# Binding a patch of rings and charges on an archaeal acetyltransferase

How do you cover a surface that is oily in some places and polar in others? This site on ribosomal-protein-alanine N-acetyltransferase, from an unclassified Candidatus Bathyarchaeota archaeon, mixes aromatic rings and leucines with charged side chains and backbone groups. A binder has to bury the former while leaving the latter with water or a suitable partner.

Our candidate is a 64-residue minibinder. All structures and binding outcomes here are computed, and none is measured.

The target sequence: MLKLVVREFSLSDLDRILEIERKSFRNPWSIRLFKFFSKNSPRGFLVAEVDGKVVGYVIAALEVKLDFRSLSIVKYGHILNLAVDEKYRRQGVASTLLQHILRNLRESGASKVYLEVRVSNLAAINLYSKFNFKVKRVLRAYYPDNEDAYLMSKDL

The starting binder: MFFVELLEQALNNPKVVDEVERYLKEEYPDFEDVDDLTLEQFRQLIEKHGPEILEFFKSEQLAV

Co-folded model of the target and the binder:
Amino acid sequence: MLKLVVREFSLSDLDRILEIERKSFRNPWSIRLFKFFSKNSPRGFLVAEVDGKVVGYVIAALEVKLDFRSLSIVKYGHILNLAVDEKYRRQGVASTLLQHILRNLRESGASKVYLEVRVSNLAAINLYSKFNFKVKRVLRAYYPDNEDAYLMSKDL
Amino acid sequence: MFFVELLEQALNNPKVVDEVERYLKEEYPDFEDVDDLTLEQFRQLIEKHGPEILEFFKSEQLAV
Repeated sequence: MLKLVVREFSLSDLDRILEIERKSFRNPWSIRLFKFFSKNSPRGFLVAEVDGKVVGYVIAALEVKLDFRSLSIVKYGHILNLAVDEKYRRQGVASTLLQHILRNLRESGASKVYLEVRVSNLAAINLYSKFNFKVKRVLRAYYPDNEDAYLMSKDL
Repeated sequence: MFFVELLEQALNNPKVVDEVERYLKEEYPDFEDVDDLTLEQFRQLIEKHGPEILEFFKSEQLAV
């Protein structure tokens, strides 16, 4: 029986994460960007394992903003990357990663979380909708190939 | 996407790295180089110097 485990990223995962990233995206993140978030958002960098093999990851960060209306600090979460090895898709990996990252963001004090997603990425939009993300606006020509993005968010 | 793209340039593009380090050393005297860059420092850089930094990033992106 396959066991799906979610845990924080460690540097030993790096080569495997880069492999998944390069197969998943036309413009993959650099090694320095992954290392940056491992240092700067360790609770926001989670990996998923199936039988001890890393098969997916999610990266989020906190934004700390001054709310000028209330003169108080507000924290938002920003989901920046979510990827699953093609061979392990449709097995609940992305959903489980999302469950864990949302819990960590809430525990870190985030009141809201947002993300950008290609308008053509129906699978990701459906996933986020199941987690009660709502489309808040369209970001025109957001991606390098001029595809629009949906800005989606939810309250935590 | 803008945030991640700007951060990629600030970590990896030598001309952008030099400019980022120059700005940050003015604000944080103990700052050494972008390997020590924090998320808070980068956000404050964009907030404080956004127009100048964004214009510089656009000129360097055209070269890339």

At the outset, the binder's first helix lies against target W29, S30 and L33. Its middle loop and third helix meet target F36, F37 and N40, and its N-terminus reaches target Y142. Each trial edits the best binder so far, called the template.

## The N-terminus and first helix

Q: Does the binder bind the target better with F2S, L54Y and F56E?

A: Yes, it is predicted to bind better. In the N-terminal loop, binder F2 hydrogen-bonds to target Y142 through its backbone, whereas the smaller S2 rests against that tyrosine. Positions 54 and 56, in the third helix, have no lasting contact with the target before or after. Elsewhere, binder R43 gains a salt bridge to target E63. That pairing may help, but no single edit can claim the gain. All three enter the template.

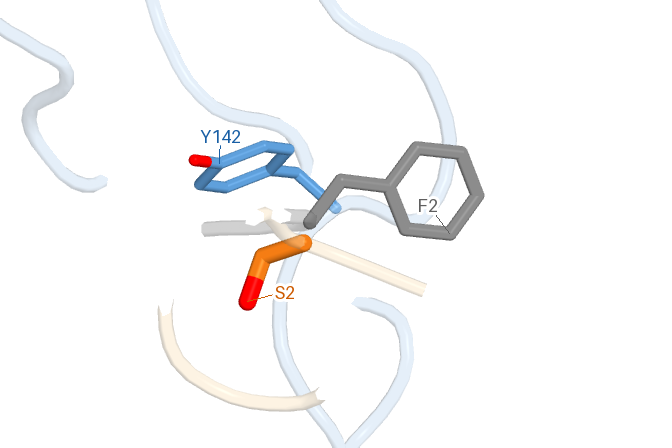
F2S beside target Y142, with the old side chain in gray, the new one in orange and the target in blue. These views use one predicted model apiece and draw its polar contacts as dashes; the text follows the consensus of the predictions, so the two can differ.

Q: Do V4P, E8D and Q61K damage binding?

A: They do; predicted binding suffers. In the first helix, binder P4 keeps valine's contact with target W29 and adds target L80. D8 preserves glutamate's hydrogen bonds to target S30, while K61, in the binder's tail, just grazes target P144. These contacts do not explain the decline, and the template stays.

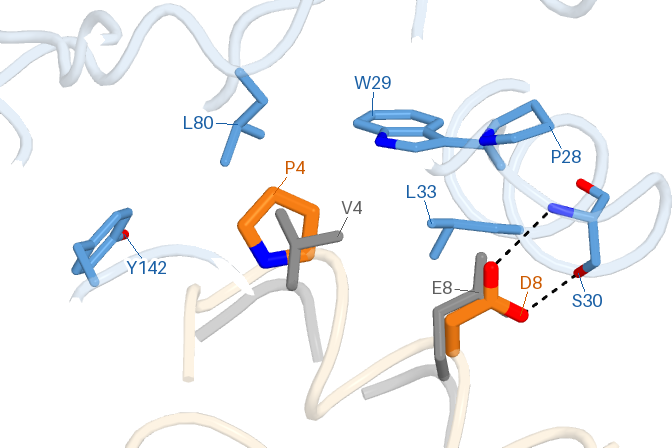
E8D and V4P near target W29, S30, L33 and L80.

## Along the target's helical face

Q: How does L37R change binding?

A: It erodes predicted binding severely. Binder L37, in the middle loop, leans on target F36 and hydrogen-bonds through its backbone to target N40. With arginine, the model cannot place the binder reliably, so there are no new contacts to read. A long, charged side chain is probably a poor substitute for leucine's fit against that ring. The edit is dropped.

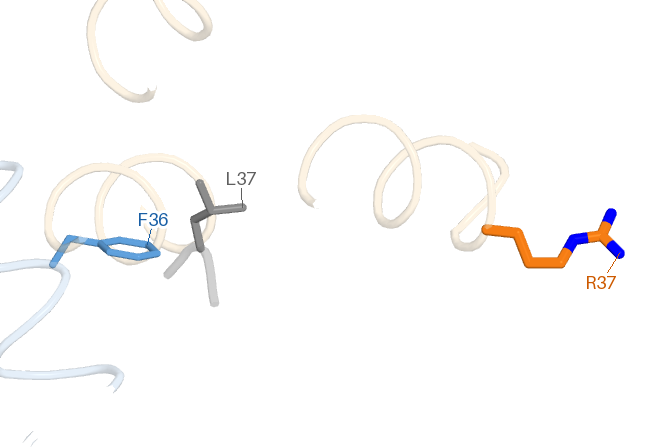
L37R beside target F36, with the variant overlaid on the template's pose.

Q: Does the binder do better with E8D, I46M and I53L?

A: No, it is predicted to do worse. Binder D8 still hydrogen-bonds to target S30 and touches target L33, but no longer sits snugly against the serine. Positions 46 and 53, in the third helix, remain off the interface. Any of the three could contribute, and none is kept.

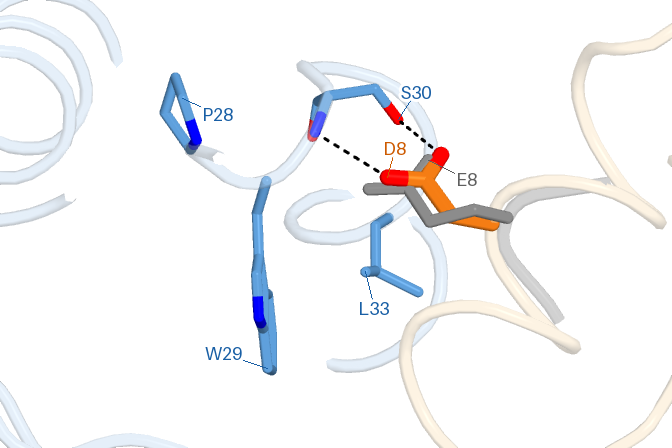
E8D among target P28, W29, S30 and L33.

Q: Does E8D alone harm binding?

A: It does; computed binding weakens. Binder E8 hydrogen-bonds to both the side chain and backbone of target S30. Here D8 loses the backbone bond and the close fit against S30, while staying next to target L33. Aspartate has the same charge but is one methylene shorter, so reach probably matters. The backbone bond survives in the earlier D8 variants, however, so its loss is not the whole explanation. E8 stays.

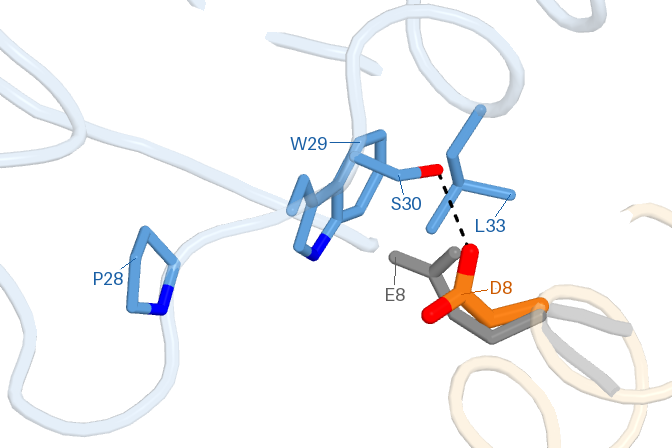
E8D next to target S30 and L33.

Q: What does D35Q do to binding?

A: It sharply erodes predicted binding. In this template, binder D35 in the middle loop forms a salt bridge with target R32 and a backbone hydrogen bond to target K39. Glutamine loses both and only brushes K39. A longer, neutral side chain seems ill suited to this positively charged stretch, so D35 remains.

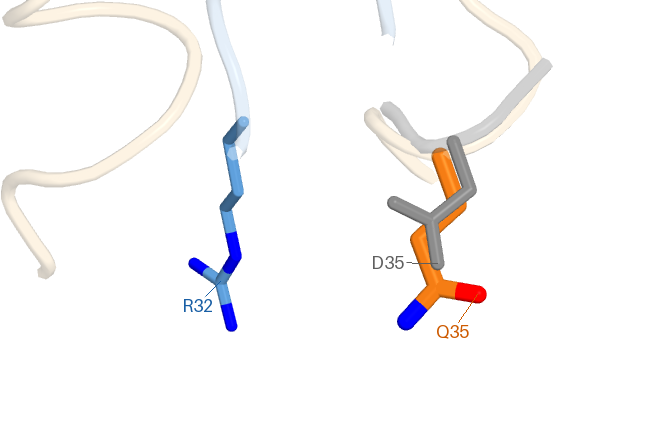
D35Q near target R32.

Q: Is binding better with L39F?

A: No, the prediction is worse. Binder L39, in the third helix, nestles against target F36, F37 and N40. Phenylalanine keeps those neighbours and also reaches target S41 and A61, but binder R43 loses its contact and salt bridge with target E63. The bigger ring may shift the helix enough to break that pairing, a reminder that more contact need not mean a better fit. Leucine stays.

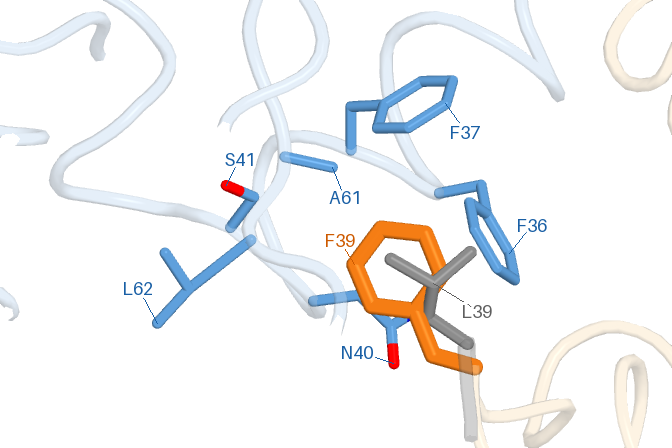
L39F among target F36, F37, N40, S41, A61 and L62.

## The first helix and the middle loop

Q: Do V4P, E8D and L24M damage binding?

A: They don't; predicted binding is about the same. Binder P4 again adds target L80 to its W29 contact, and D8 keeps its hydrogen bonds to target S30 with a looser fit. Position 24, in the second helix, stays clear of the target, while binder L37 slips off target F36. Something may offset the cost of E8D, but the contacts do not show what. The template is unchanged.

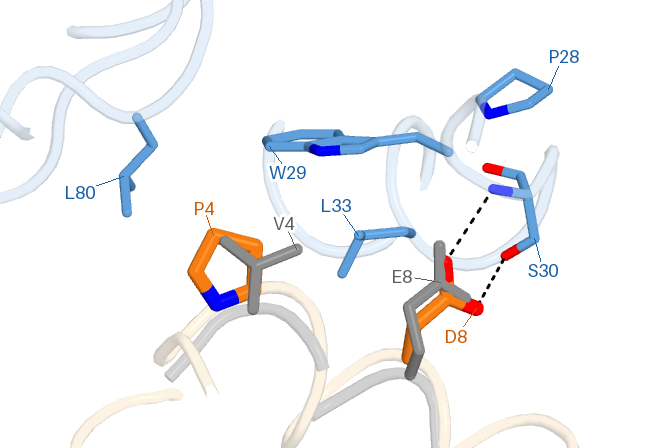
E8D and V4P alongside target W29, S30, L33 and L80.

Q: How does E5F affect binding?

A: It boosts predicted binding. Position 5, in the binder's first helix, lies against target P144 both before and after. Proline offers nothing to a negative charge, but its ring stacks well with an aromatic one, which plausibly explains the gain. The neighbours also engage: binder S2 makes a backbone-to-backbone hydrogen bond with target Y142, and binder F3 bonds to Y142 through its backbone and meets target H78. E5F joins the template.

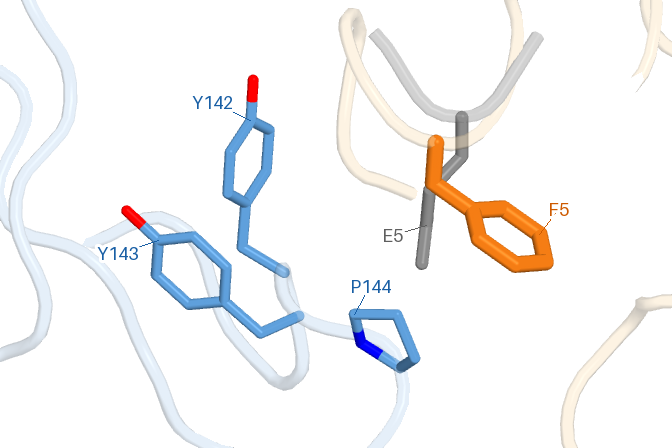
E5F beside target Y142, Y143 and P144.

Q: Does the binder bind better with E8D, N12T and Q61K?

A: No, it is expected to bind worse. Binder D8 holds on to glutamate's contacts this time. One turn along the helix, N12T gives up a hydrogen bond to target S30 and settles against target R32 instead. Binder K61 only skims target P144 and N146. The missing bond may matter, but E8D is unfavorable on its own, so the cause is unresolved. All three are discarded.

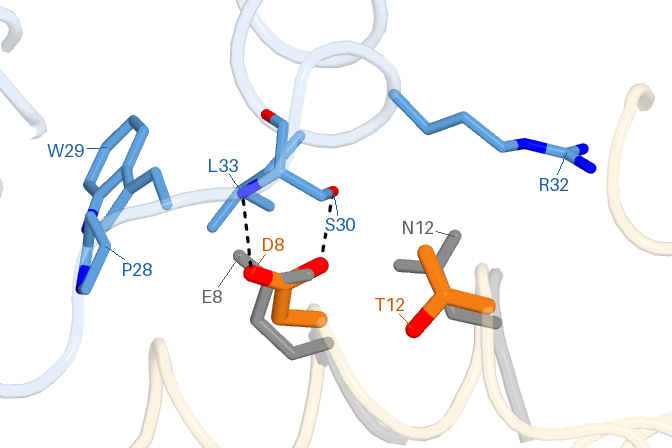
E8D and N12T near target S30, R32 and L33.

Q: Does E32K hurt binding?

A: It doesn't; modelled binding is stable. Binder position 32 sits in the middle loop, and neither glutamate nor lysine engages the target there. That is probably why reversing the charge matters so little. With nothing gained, the template keeps E32.

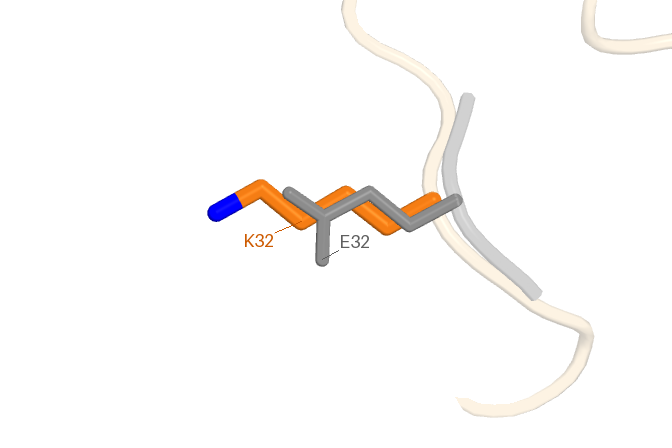
E32K, with no target residue close enough to be drawn.

Q: How do E8D, V34I and P51K change binding?

A: They erode predicted binding. Binder D8 retains the hydrogen bonds to target S30 but loses its snug fit there. In the middle loop, I34 comes into faint contact with target R32, and position 51 in the third helix remains away from the target. The result resembles E8D alone, leaving the other two edits hard to judge. None is carried forward.

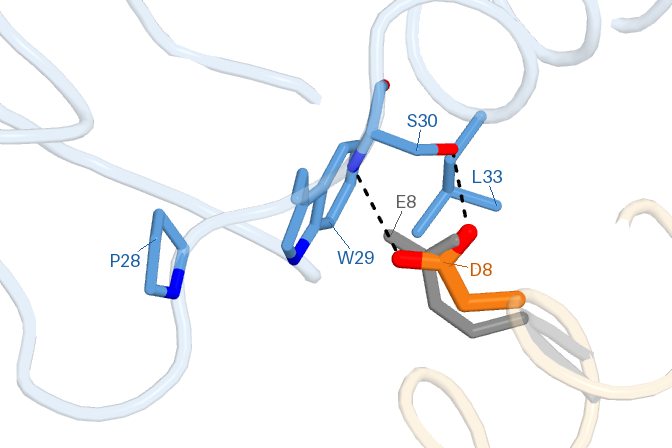
E8D facing target W29, S30 and L33.

## The target's strands and nearby aromatic rings

Q: Is binding better with T38F, R43Y and S59D?

A: No, it is predicted to be far worse. Binder R43, in the third helix, pairs with target E63 and hydrogen-bonds to the backbone of target L62. Tyrosine touches E63 and bonds to target H78, but replaces neither interaction. Loop position 38 still only grazes target F36 and N40, position 59 stays out of contact, and binder D35 loses its bond to target K39. Losing arginine is a likely cause, though it is not isolated. The template stands.

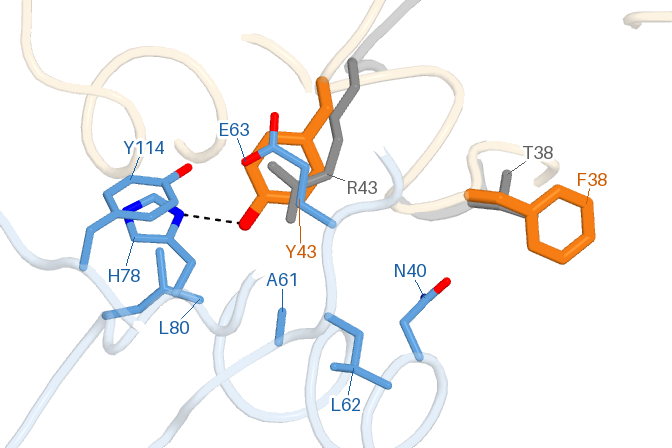
R43Y and T38F near target N40, L62, E63 and H78.

Q: Do M1R, F3Y and V4I damage binding?

A: They do; predicted binding suffers badly. Binder I4 spreads beyond target W29 to L33, F37 and L80. Meanwhile, Y3 keeps target L80 but loses H78, R1 gives up methionine's light touch on target Y142, and the backbone bonds from binder positions 2 and 3 to Y142 disappear. Added bulk may dislodge the N-terminus, although no one edit can be blamed. The set is rejected.

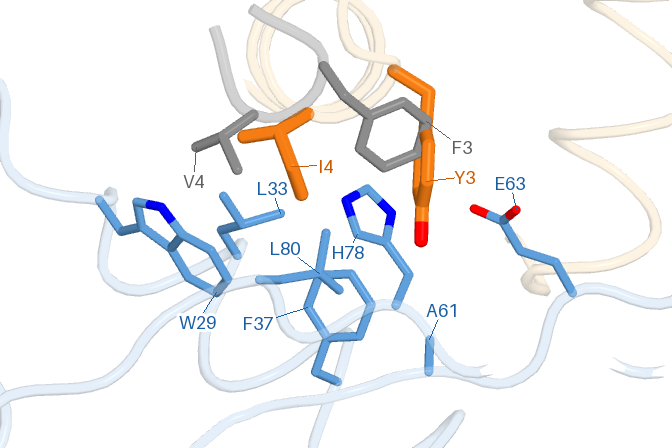
V4I and F3Y among target W29, L33, F37, H78 and L80.

Q: What effect does L37I have on binding?

A: It greatly erodes predicted binding. Binder I37 touches target F36 just as leucine does, so the contacts do not account for the drop. Isoleucine branches closer to the backbone, which could disturb the loop. Together with L37R, this suggests that the position needs leucine's shape as well as its hydrophobicity. L37 stays.

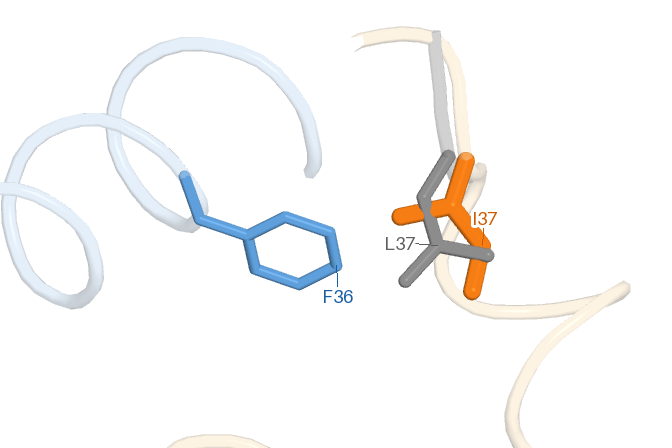
L37I against target F36.

Q: Does the binder bind better with S2V, N12S and R43N?

A: No, computed binding is far worse. Binder N43 loses arginine's hold on target L62 and E63, and S12 drops asparagine's hydrogen bond to target S30. V2 stays beside target Y142, but binder F3 loses its bond to that residue and F5 leaves target P144. With so many anchors disturbed, the blame cannot be divided. None of these edits is kept.

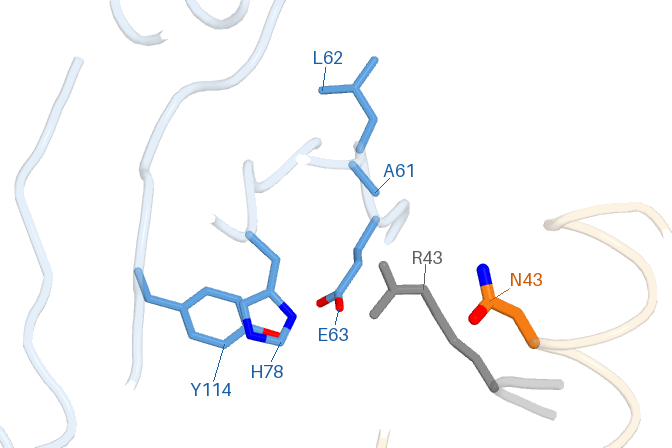
R43N near target L62, E63 and H78.

## What this target wants

The best design carries F2S, E5F, L54Y and F56E. It is predicted to bind far better than the starting binder, with a confidently modelled interface.

Its sequence: MSFVFLLEQALNNPKVVDEVERYLKEEYPDFEDVDDLTLEQFRQLIEKHGPEIYEEFKSEQLAV

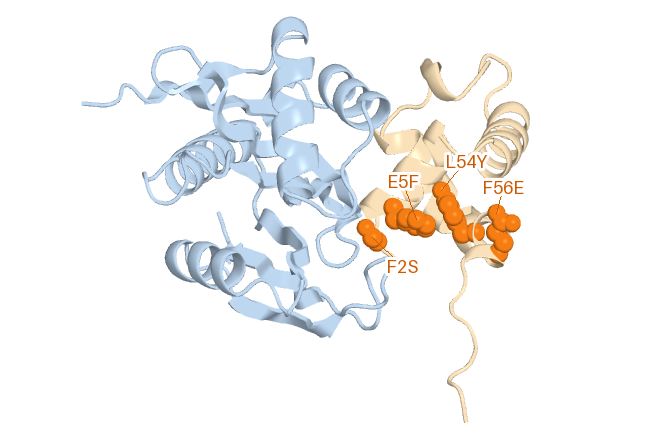
The final complex, with the target in pale blue, the binder in pale orange and side chains that differ from the start as orange spheres.

The predictions favor a closely fitted hydrophobic centre. Binder L7 and L11 cover target L33 and F36, though neither is edited here. Binder L37 and L39 are best left as leucines, against target F36 and, for L39, F37. At the N-terminus, the models favor aromatic F5 on target P144, with F3 against target H78 and L80, V4 against target W29, and the backbone of S2 and F3 bonded to target Y142.

Around that centre, they favor polar groups with the right length and charge: binder E8 and N12 for target S30, and binder R43 for target E63 and the L62 backbone. Binder D35 is also favored near target R32 and K39, although only its backbone bond to K39 persists in the final model.

The predictions argue against shortening E8, swapping D35 for glutamine, replacing L37 or enlarging L39. With less certainty, since those edits come in groups, they also discourage removing R43 or crowding the N-terminus.